Interviewer: A phenylalanine in a loop, with basic residues around it, marks this site on a bacterial DUF4326 domain-containing protein.

The target is: MIKIIKINKYKRLVNEYYIGRNFGNLEGSVLGNKFKINRDGDRKEVIEKYRKWLWKEVKKKEGKVWNELMMLVKEVKAGKDIYLSCWCKPLECHGDVIKSCIEWLIKEGH

The starting minibinder is: SLAEEYLSDIYETDRIVLEDPDMDADDFEEAISMKEYIVEELENDEEATASLTEAQRRRRVRITKRFLRRARRRFRRWLRRMRQ

The two are predicted to dock like this:
Amino acid sequence: MIKIIKINKYKRLVNEYYIGRNFGNLEGSVLGNKFKINRDGDRKEVIEKYRKWLWKEVKKKEGKVWNELMMLVKEVKAGKDIYLSCWCKPLECHGDVIKSCIEWLIKEGH
Amino acid sequence: SLAEEYLSDIYETDRIVLEDPDMDADDFEEAISMKEYIVEELENDEEATASLTEAQRRRRVRITKRFLRRARRRFRRWLRRMRQ
């Protein structure tokens, strides 16, 4: 099971993986959203740009983004529940794209 | 310590709110949410504040609330610009 949650930096869960950006003392994920609301469009447009970017990275089947996704795939295939955390919930966010990507990778035999 | 982590976080995020010209809605929500969590912890969690005197605790609550008001003010300004 993959669940997307709002991060509490001070009370992290077991099997929680932060998927947001660098911010202050919080180190960002390689899966962090590269696209910003207003600069790159509204929320829907930003998420669509993120989706296209992520699928380009997935097609490479190598590199930091691929390695992170494969680690998450391995955890889910082992039967673990994982929590992808970011600041954007309850709003739609790039985490929904990541979840769909992991589910697709598992379905495709990865 | 946790108390030291809170202090570092409130100062670092305040600096970003003031200095980073490329903040978006998610960045502002992070700055605000983090400070809201810290205020809640400083006001209600005995373990989180065990290393602090009562005076230290109240001062940190006051500072955090000041920075929280600034972050909220900056976010409202950002939101107005997005509507234009």

How do they meet?

Designer: The binder's first two helices lie against the target's Phe23, Tyr10 and Trp87, while its acidic residues face lysines and arginines. All structures and binding effects here come from computation, not measurement.

Interviewer: The first candidate changes the binder with E5R and D24N. What happens?

Designer: Predicted binding is sharply reduced, and no reliable pose emerges. Glu5 in helix 1 pairs with the target's Lys9, and Asp24 in the following loop with its Arg21. Removing both negative charges probably costs that attraction. The start remains our reference, the best design so far.

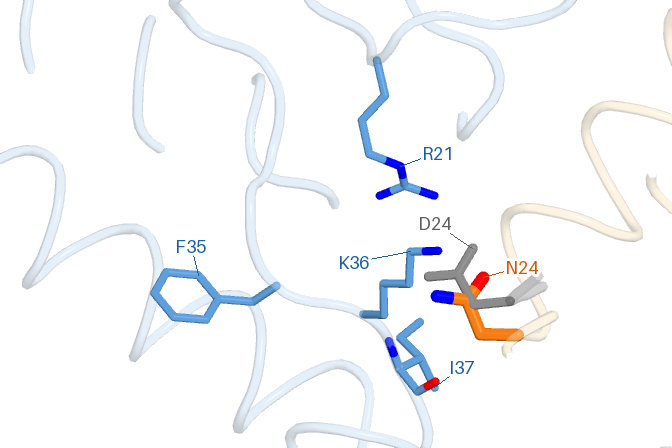
D24N near the target's Arg21, Lys36 and Ile37, with the old side chain gray, the new one orange and target residues blue. In every panel, a dashed line is a polar contact in that particular model; the text follows the consensus of the predictions, so the two can differ.

Interviewer: What about L18R and V61I?

Designer: Predicted binding is improved, making this the reference. Neither position, in helices 1 and 3, touches the target consistently. The binder's Glu29 gains a salt bridge to the target's Lys6, but any link to these changes is unclear.

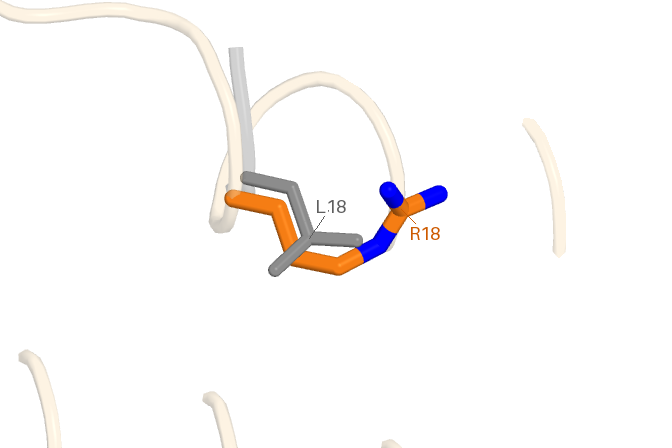
L18R, with no target residue close enough to draw.

Interviewer: And I16V with E30A?

Designer: They are predicted to boost binding greatly, and both carry forward. Val16 in helix 1 keeps contact with the target's Phe23. Ala30 in helix 2 loses glutamate's hydrogen bond to the target's Trp87 but still rests against Phe23 and Trp87. A small, uncharged group may suit those rings better, though either change could be responsible.

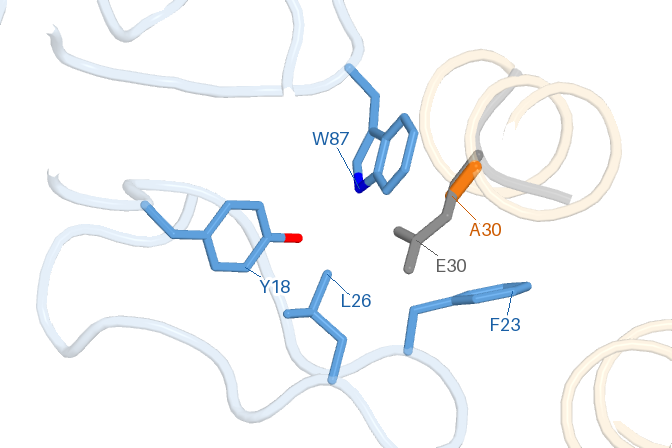
E30A beside the target's Phe23 and Trp87.

Interviewer: How do F28Y and M34L fare?

Designer: Predicted binding is essentially unchanged, so neither is kept. In helix 2, Met34 touches the target's Lys9 and Trp87, and leucine also reaches Tyr10 and Phe23, without evident gain. Position 28 makes no lasting contact.

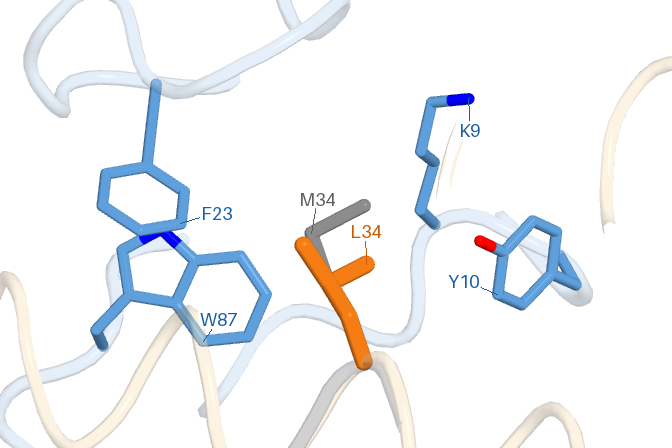
M34L among the target's Lys9, Tyr10, Phe23 and Trp87.

Interviewer: Suppose M34L comes with V39I?

Designer: The reference stands, with predicted binding about level. Leu34 makes the same wider contacts, and position 39 in helix 2 stays off the interface.

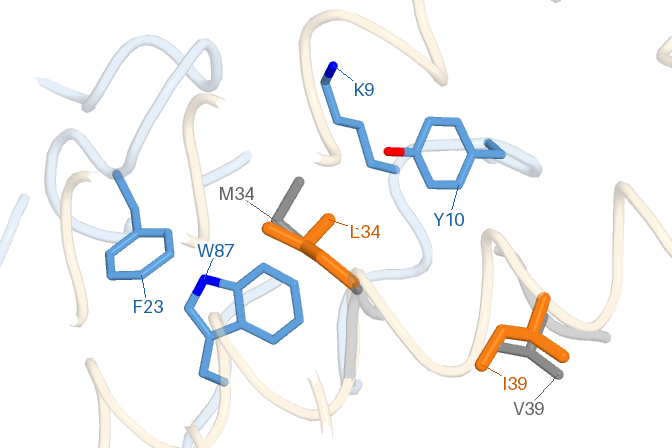
M34L and V39I, with the target's Lys9, Tyr10, Phe23 and Trp87.

Interviewer: What do D24W and A31V do?

Designer: They are predicted to diminish binding greatly. Tryptophan touches the target's Lys36, Asn38 and Arg39, but gives up aspartate's salt bridge to Arg21 and hydrogen bond to the Ile37 backbone. That seems the likelier cause, since position 31 in helix 2 still contacts the target's Phe23.

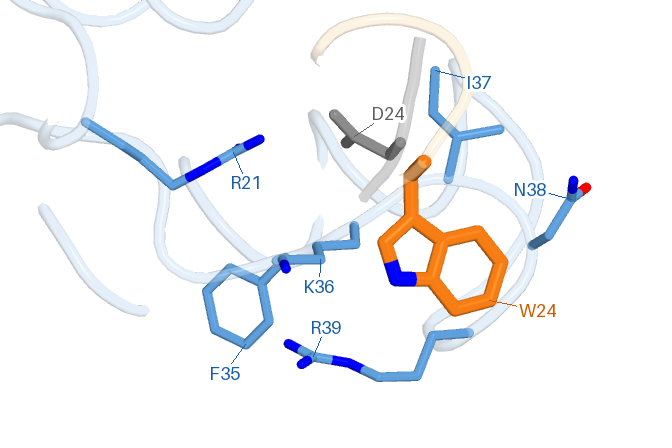
D24W near the target's Arg21, Lys36, Ile37 and Arg39.

Interviewer: And D26T with M34L?

Designer: Predicted binding is about unchanged. In helix 2, Asp26 lies against the target's Cys88, which threonine only grazes. Leu34 trades the target's Lys9 for Tyr10. Neither change is adopted.

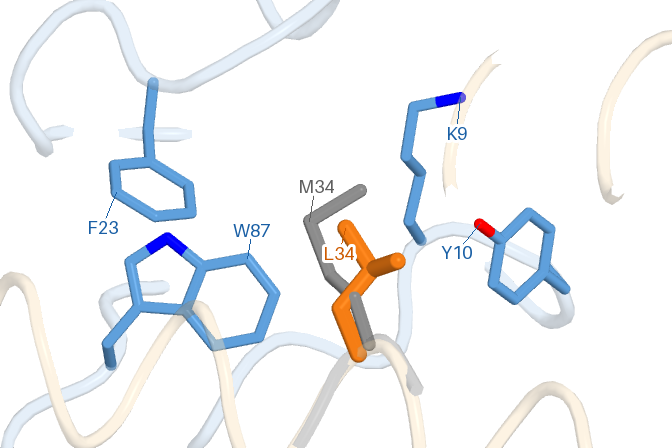
M34L with the target's Lys9, Tyr10, Phe23 and Trp87.

Interviewer: What comes of D9L, D22R and E29Y?

Designer: Predicted binding is greatly reduced, with no dependable pose. Asp9 in helix 1, Asp22 in the loop and Glu29 in helix 2 normally pair with the target's Lys9, Arg39 and Lys6, respectively. Stripping these acids, and adding an arginine, plausibly spoils the match to a positive surface.

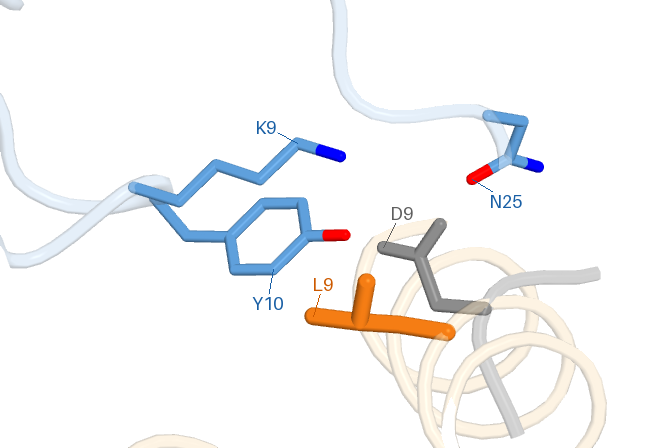
D9L near the target's Lys9, Tyr10 and Asn25.

Interviewer: How about A25V and Y37F, both in helix 2?

Designer: They leave predicted binding much as it is, and the reference holds. Position 25 only brushes the target either way. Phe37 loses tyrosine's hydrogen bond to the target's Ile7 backbone but still touches Asn8 and Tyr10, so the hydroxyl looks dispensable.

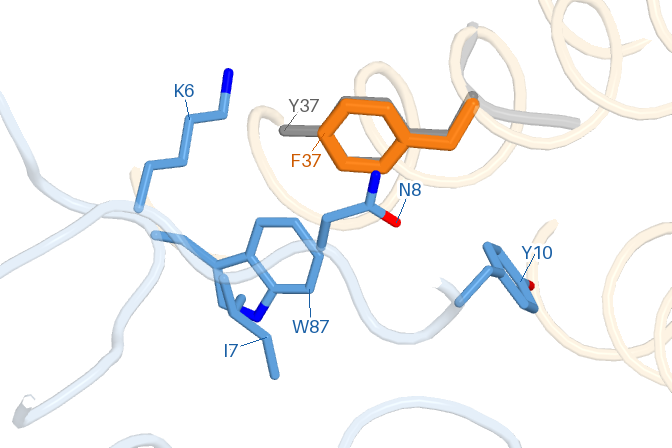
Y37F beside the target's Ile7, Asn8 and Tyr10.

Interviewer: And S1N with M34L?

Designer: Predicted binding is again essentially unchanged, so both are dropped. The binder's first residue has no stable contact, and Leu34 once more reaches the target's Tyr10 and Phe23 to little effect.

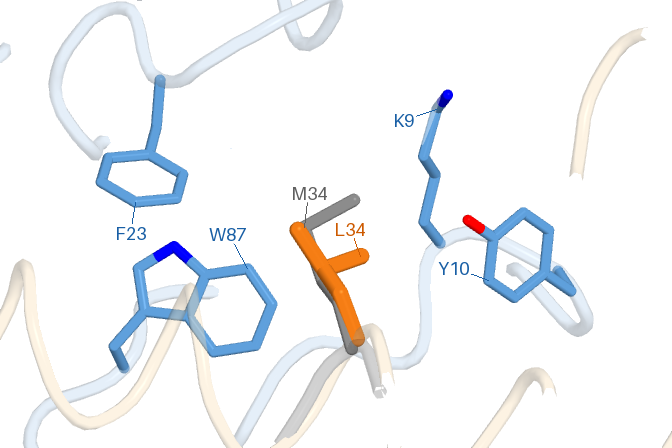
M34L against the target's Lys9, Tyr10, Phe23 and Trp87.

Interviewer: What follows from D9Q, E29R and E41D?

Designer: A large reduction in predicted binding. Gln9 keeps a hydrogen bond to the target's Asn25 but loses Lys9 and Tyr10. Arg29 abandons the target's Lys6 and sits near Arg43, where like charges would repel. Asp41 in helix 2 preserves the salt bridge to the target's Lys11, making it the least likely cause.

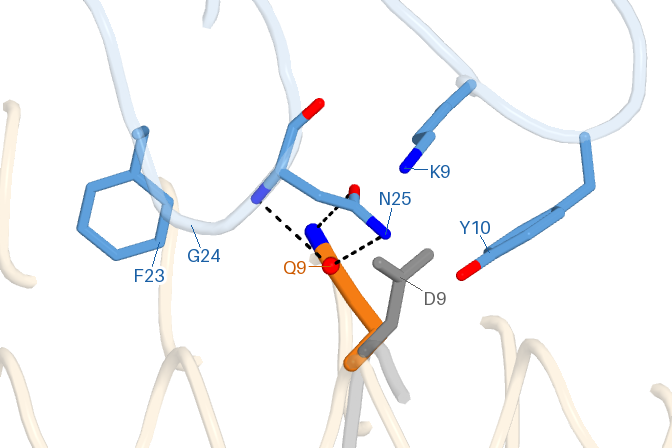
D9Q near the target's Lys9, Tyr10 and Asn25.

Interviewer: What about V16H and A30L?

Designer: Predicted binding is reduced. His16 adds a hydrogen bond to the target's Gly24 backbone, and Leu30 still meets Phe23 and Trp87. However, the binder's Glu29 and Ser33 lose the target's Lys6, perhaps because the extra bulk shifts helix 2.

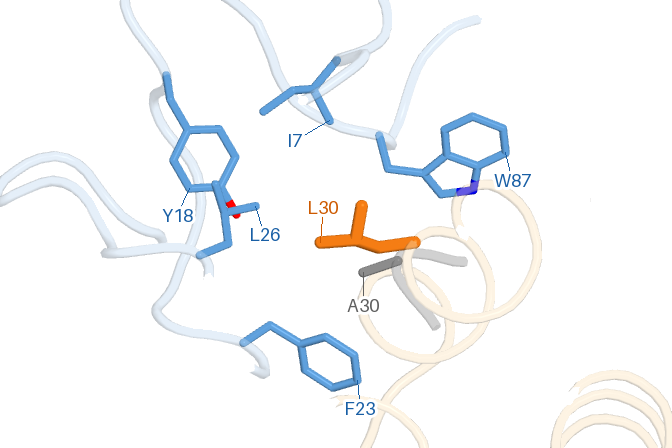
A30L beside the target's Phe23 and Trp87.

Interviewer: And S8N with D24Y?

Designer: This candidate is predicted to diminish binding sharply. Position 8 in helix 1 loses its hydrogen bond to the target's Asn25. Tyr24, like tryptophan, touches the target's Lys36 and Arg39 but forfeits the bonds to Arg21 and Ile37. A ring seems a poor substitute for this aspartate.

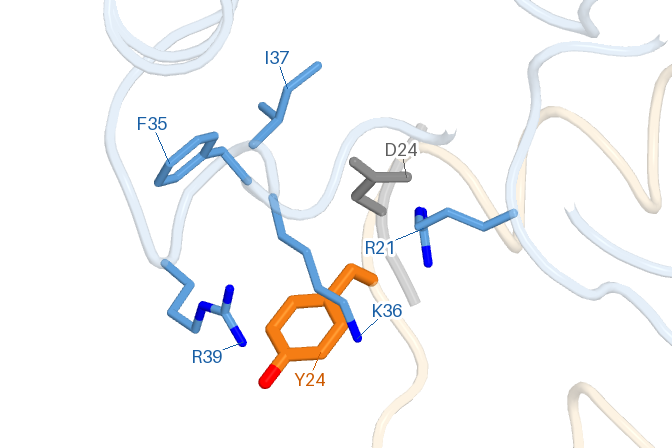
D24Y near the target's Arg21, Lys36, Ile37 and Arg39.

Interviewer: How do A30Q and N44E turn out?

Designer: Predicted binding is reduced. Gln30 restores a hydrogen bond to the target's Trp87, yet the neighboring Glu29 loses packing against Lys6 and Trp87. Position 44 in helix 2 has no regular contact. Size may matter more than hydrogen bonding at position 30.

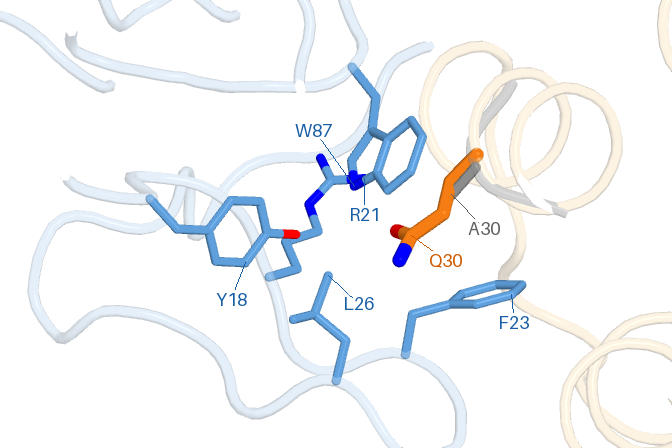
A30Q beside the target's Phe23 and Trp87.

Interviewer: What of M34L, K35L and Y37Q together?

Designer: Predicted binding is improved, and this becomes the reference. Gln37 keeps tyrosine's contacts, including the bond to the target's Ile7 backbone, and adds a hydrogen bond to Lys9. Leu34 again spreads across the target's aromatic rings, while position 35, also in helix 2, makes no persistent contact. Earlier M34L candidates are neutral, so the gain may come from the other changes or the combination.

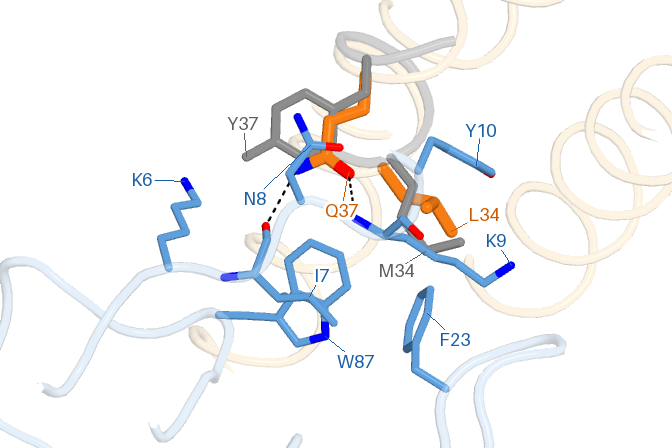
Y37Q and M34L with the target's Ile7, Lys9, Tyr10, Phe23 and Trp87.

Interviewer: And E12R, D26N and A31D?

Designer: They are predicted to diminish binding. Position 12 in helix 1 loses contact with the target's Asn25. Asp26, which in this reference forms a salt bridge with the target's Arg43, keeps just a hydrogen bond as asparagine. Asp31 hardly reaches the target's Phe23, where alanine's nonpolar methyl is probably a better fit.

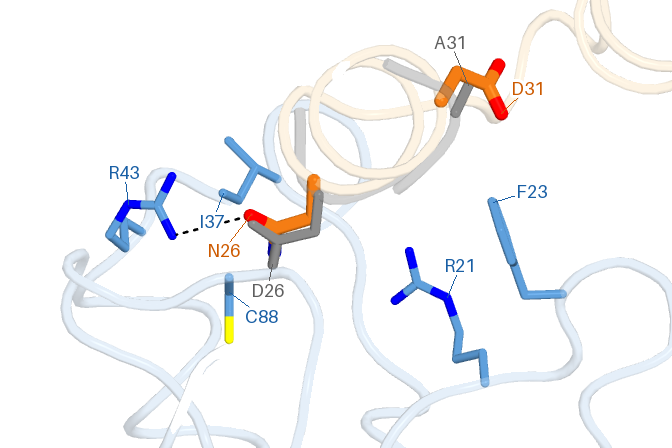
D26N and A31D near the target's Phe23 and Arg43.

Interviewer: What happens with D9L and E12N?

Designer: Predicted binding is reduced. Leu9 touches the target's Gly24 and Asn25, but cannot reproduce aspartate's salt bridge to Lys9 or hydrogen bonds to Tyr10 and Asn25. Asn12 drifts out of contact. This polar patch appears to prefer the acids.

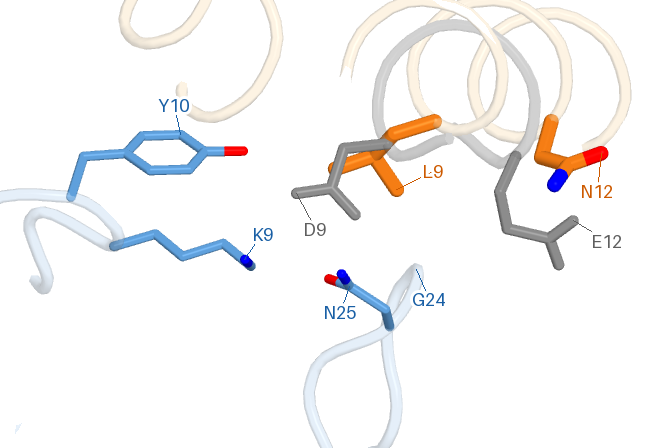
D9L and E12N near the target's Lys9, Tyr10, Gly24 and Asn25.

Interviewer: And L34K with I38V?

Designer: Together they are predicted to diminish binding. Lys34 loses the target's Tyr10 and Phe23 and brings a positive charge near Lys9, a plausible penalty. Val38 in helix 2 still touches the target's Tyr10, though with a smaller side chain.

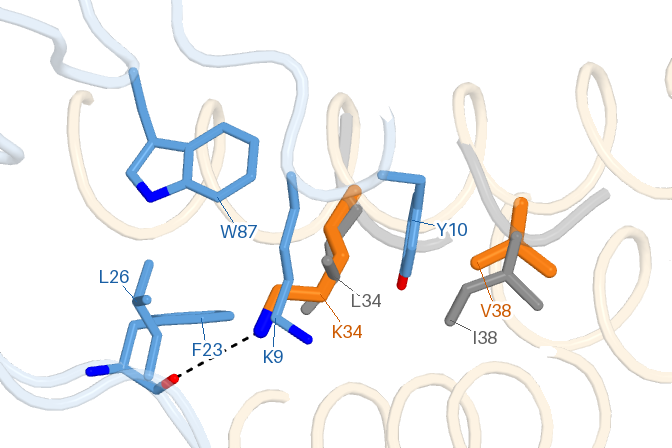
L34K and I38V with the target's Lys9, Tyr10, Phe23 and Trp87.

Interviewer: Which design is best overall?

Designer: The one carrying I16V, L18R, E30A, M34L, K35L, Y37Q and V61I. Its predicted binding is greatly improved over the start, with a confidently modelled interface.

Its sequence is: SLAEEYLSDIYETDRVVREDPDMDADDFEAAISLLEQIVEELENDEEATASLTEAQRRRRIRITKRFLRRARRRFRRWLRRMRQ

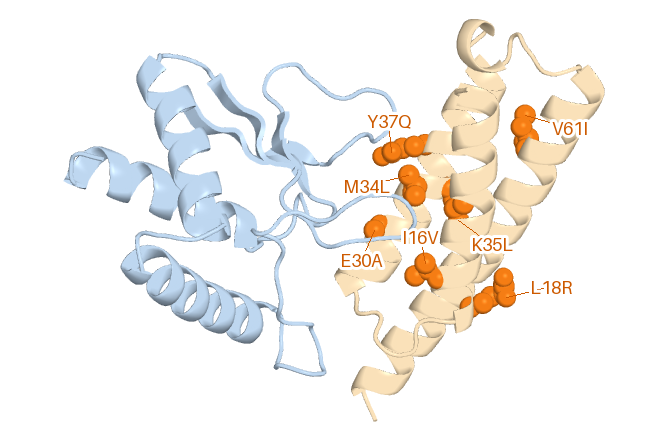
The final complex, with the target pale blue, the binder pale orange and side chains that differ from the start as orange spheres.

Interviewer: So what does this target want from a binder?

Designer: The predictions favor a nonpolar center edged with acids. Against the target's Phe23, Trp87 and Tyr10, they favor compact Val16, Ala30 and Ala31, with leucine or methionine at 34 and Ile38 alongside. Position 37 accepts an aromatic ring, though the best design has glutamine bonding to the target's Ile7 and Lys9.

Around that center, the binder's Asp24 and Asp9 look especially worth keeping, each combining a salt bridge with hydrogen bonding. Acids at 5, 22, 26, 27, 29 and 41 meet further lysines and arginines on the target. Because the changes come in groups, individual roles remain inferences, but the predictions argue against replacing Asp9 or Asp24, enlarging position 30, placing charge in the nonpolar center, or pointing positive side chains at this basic surface.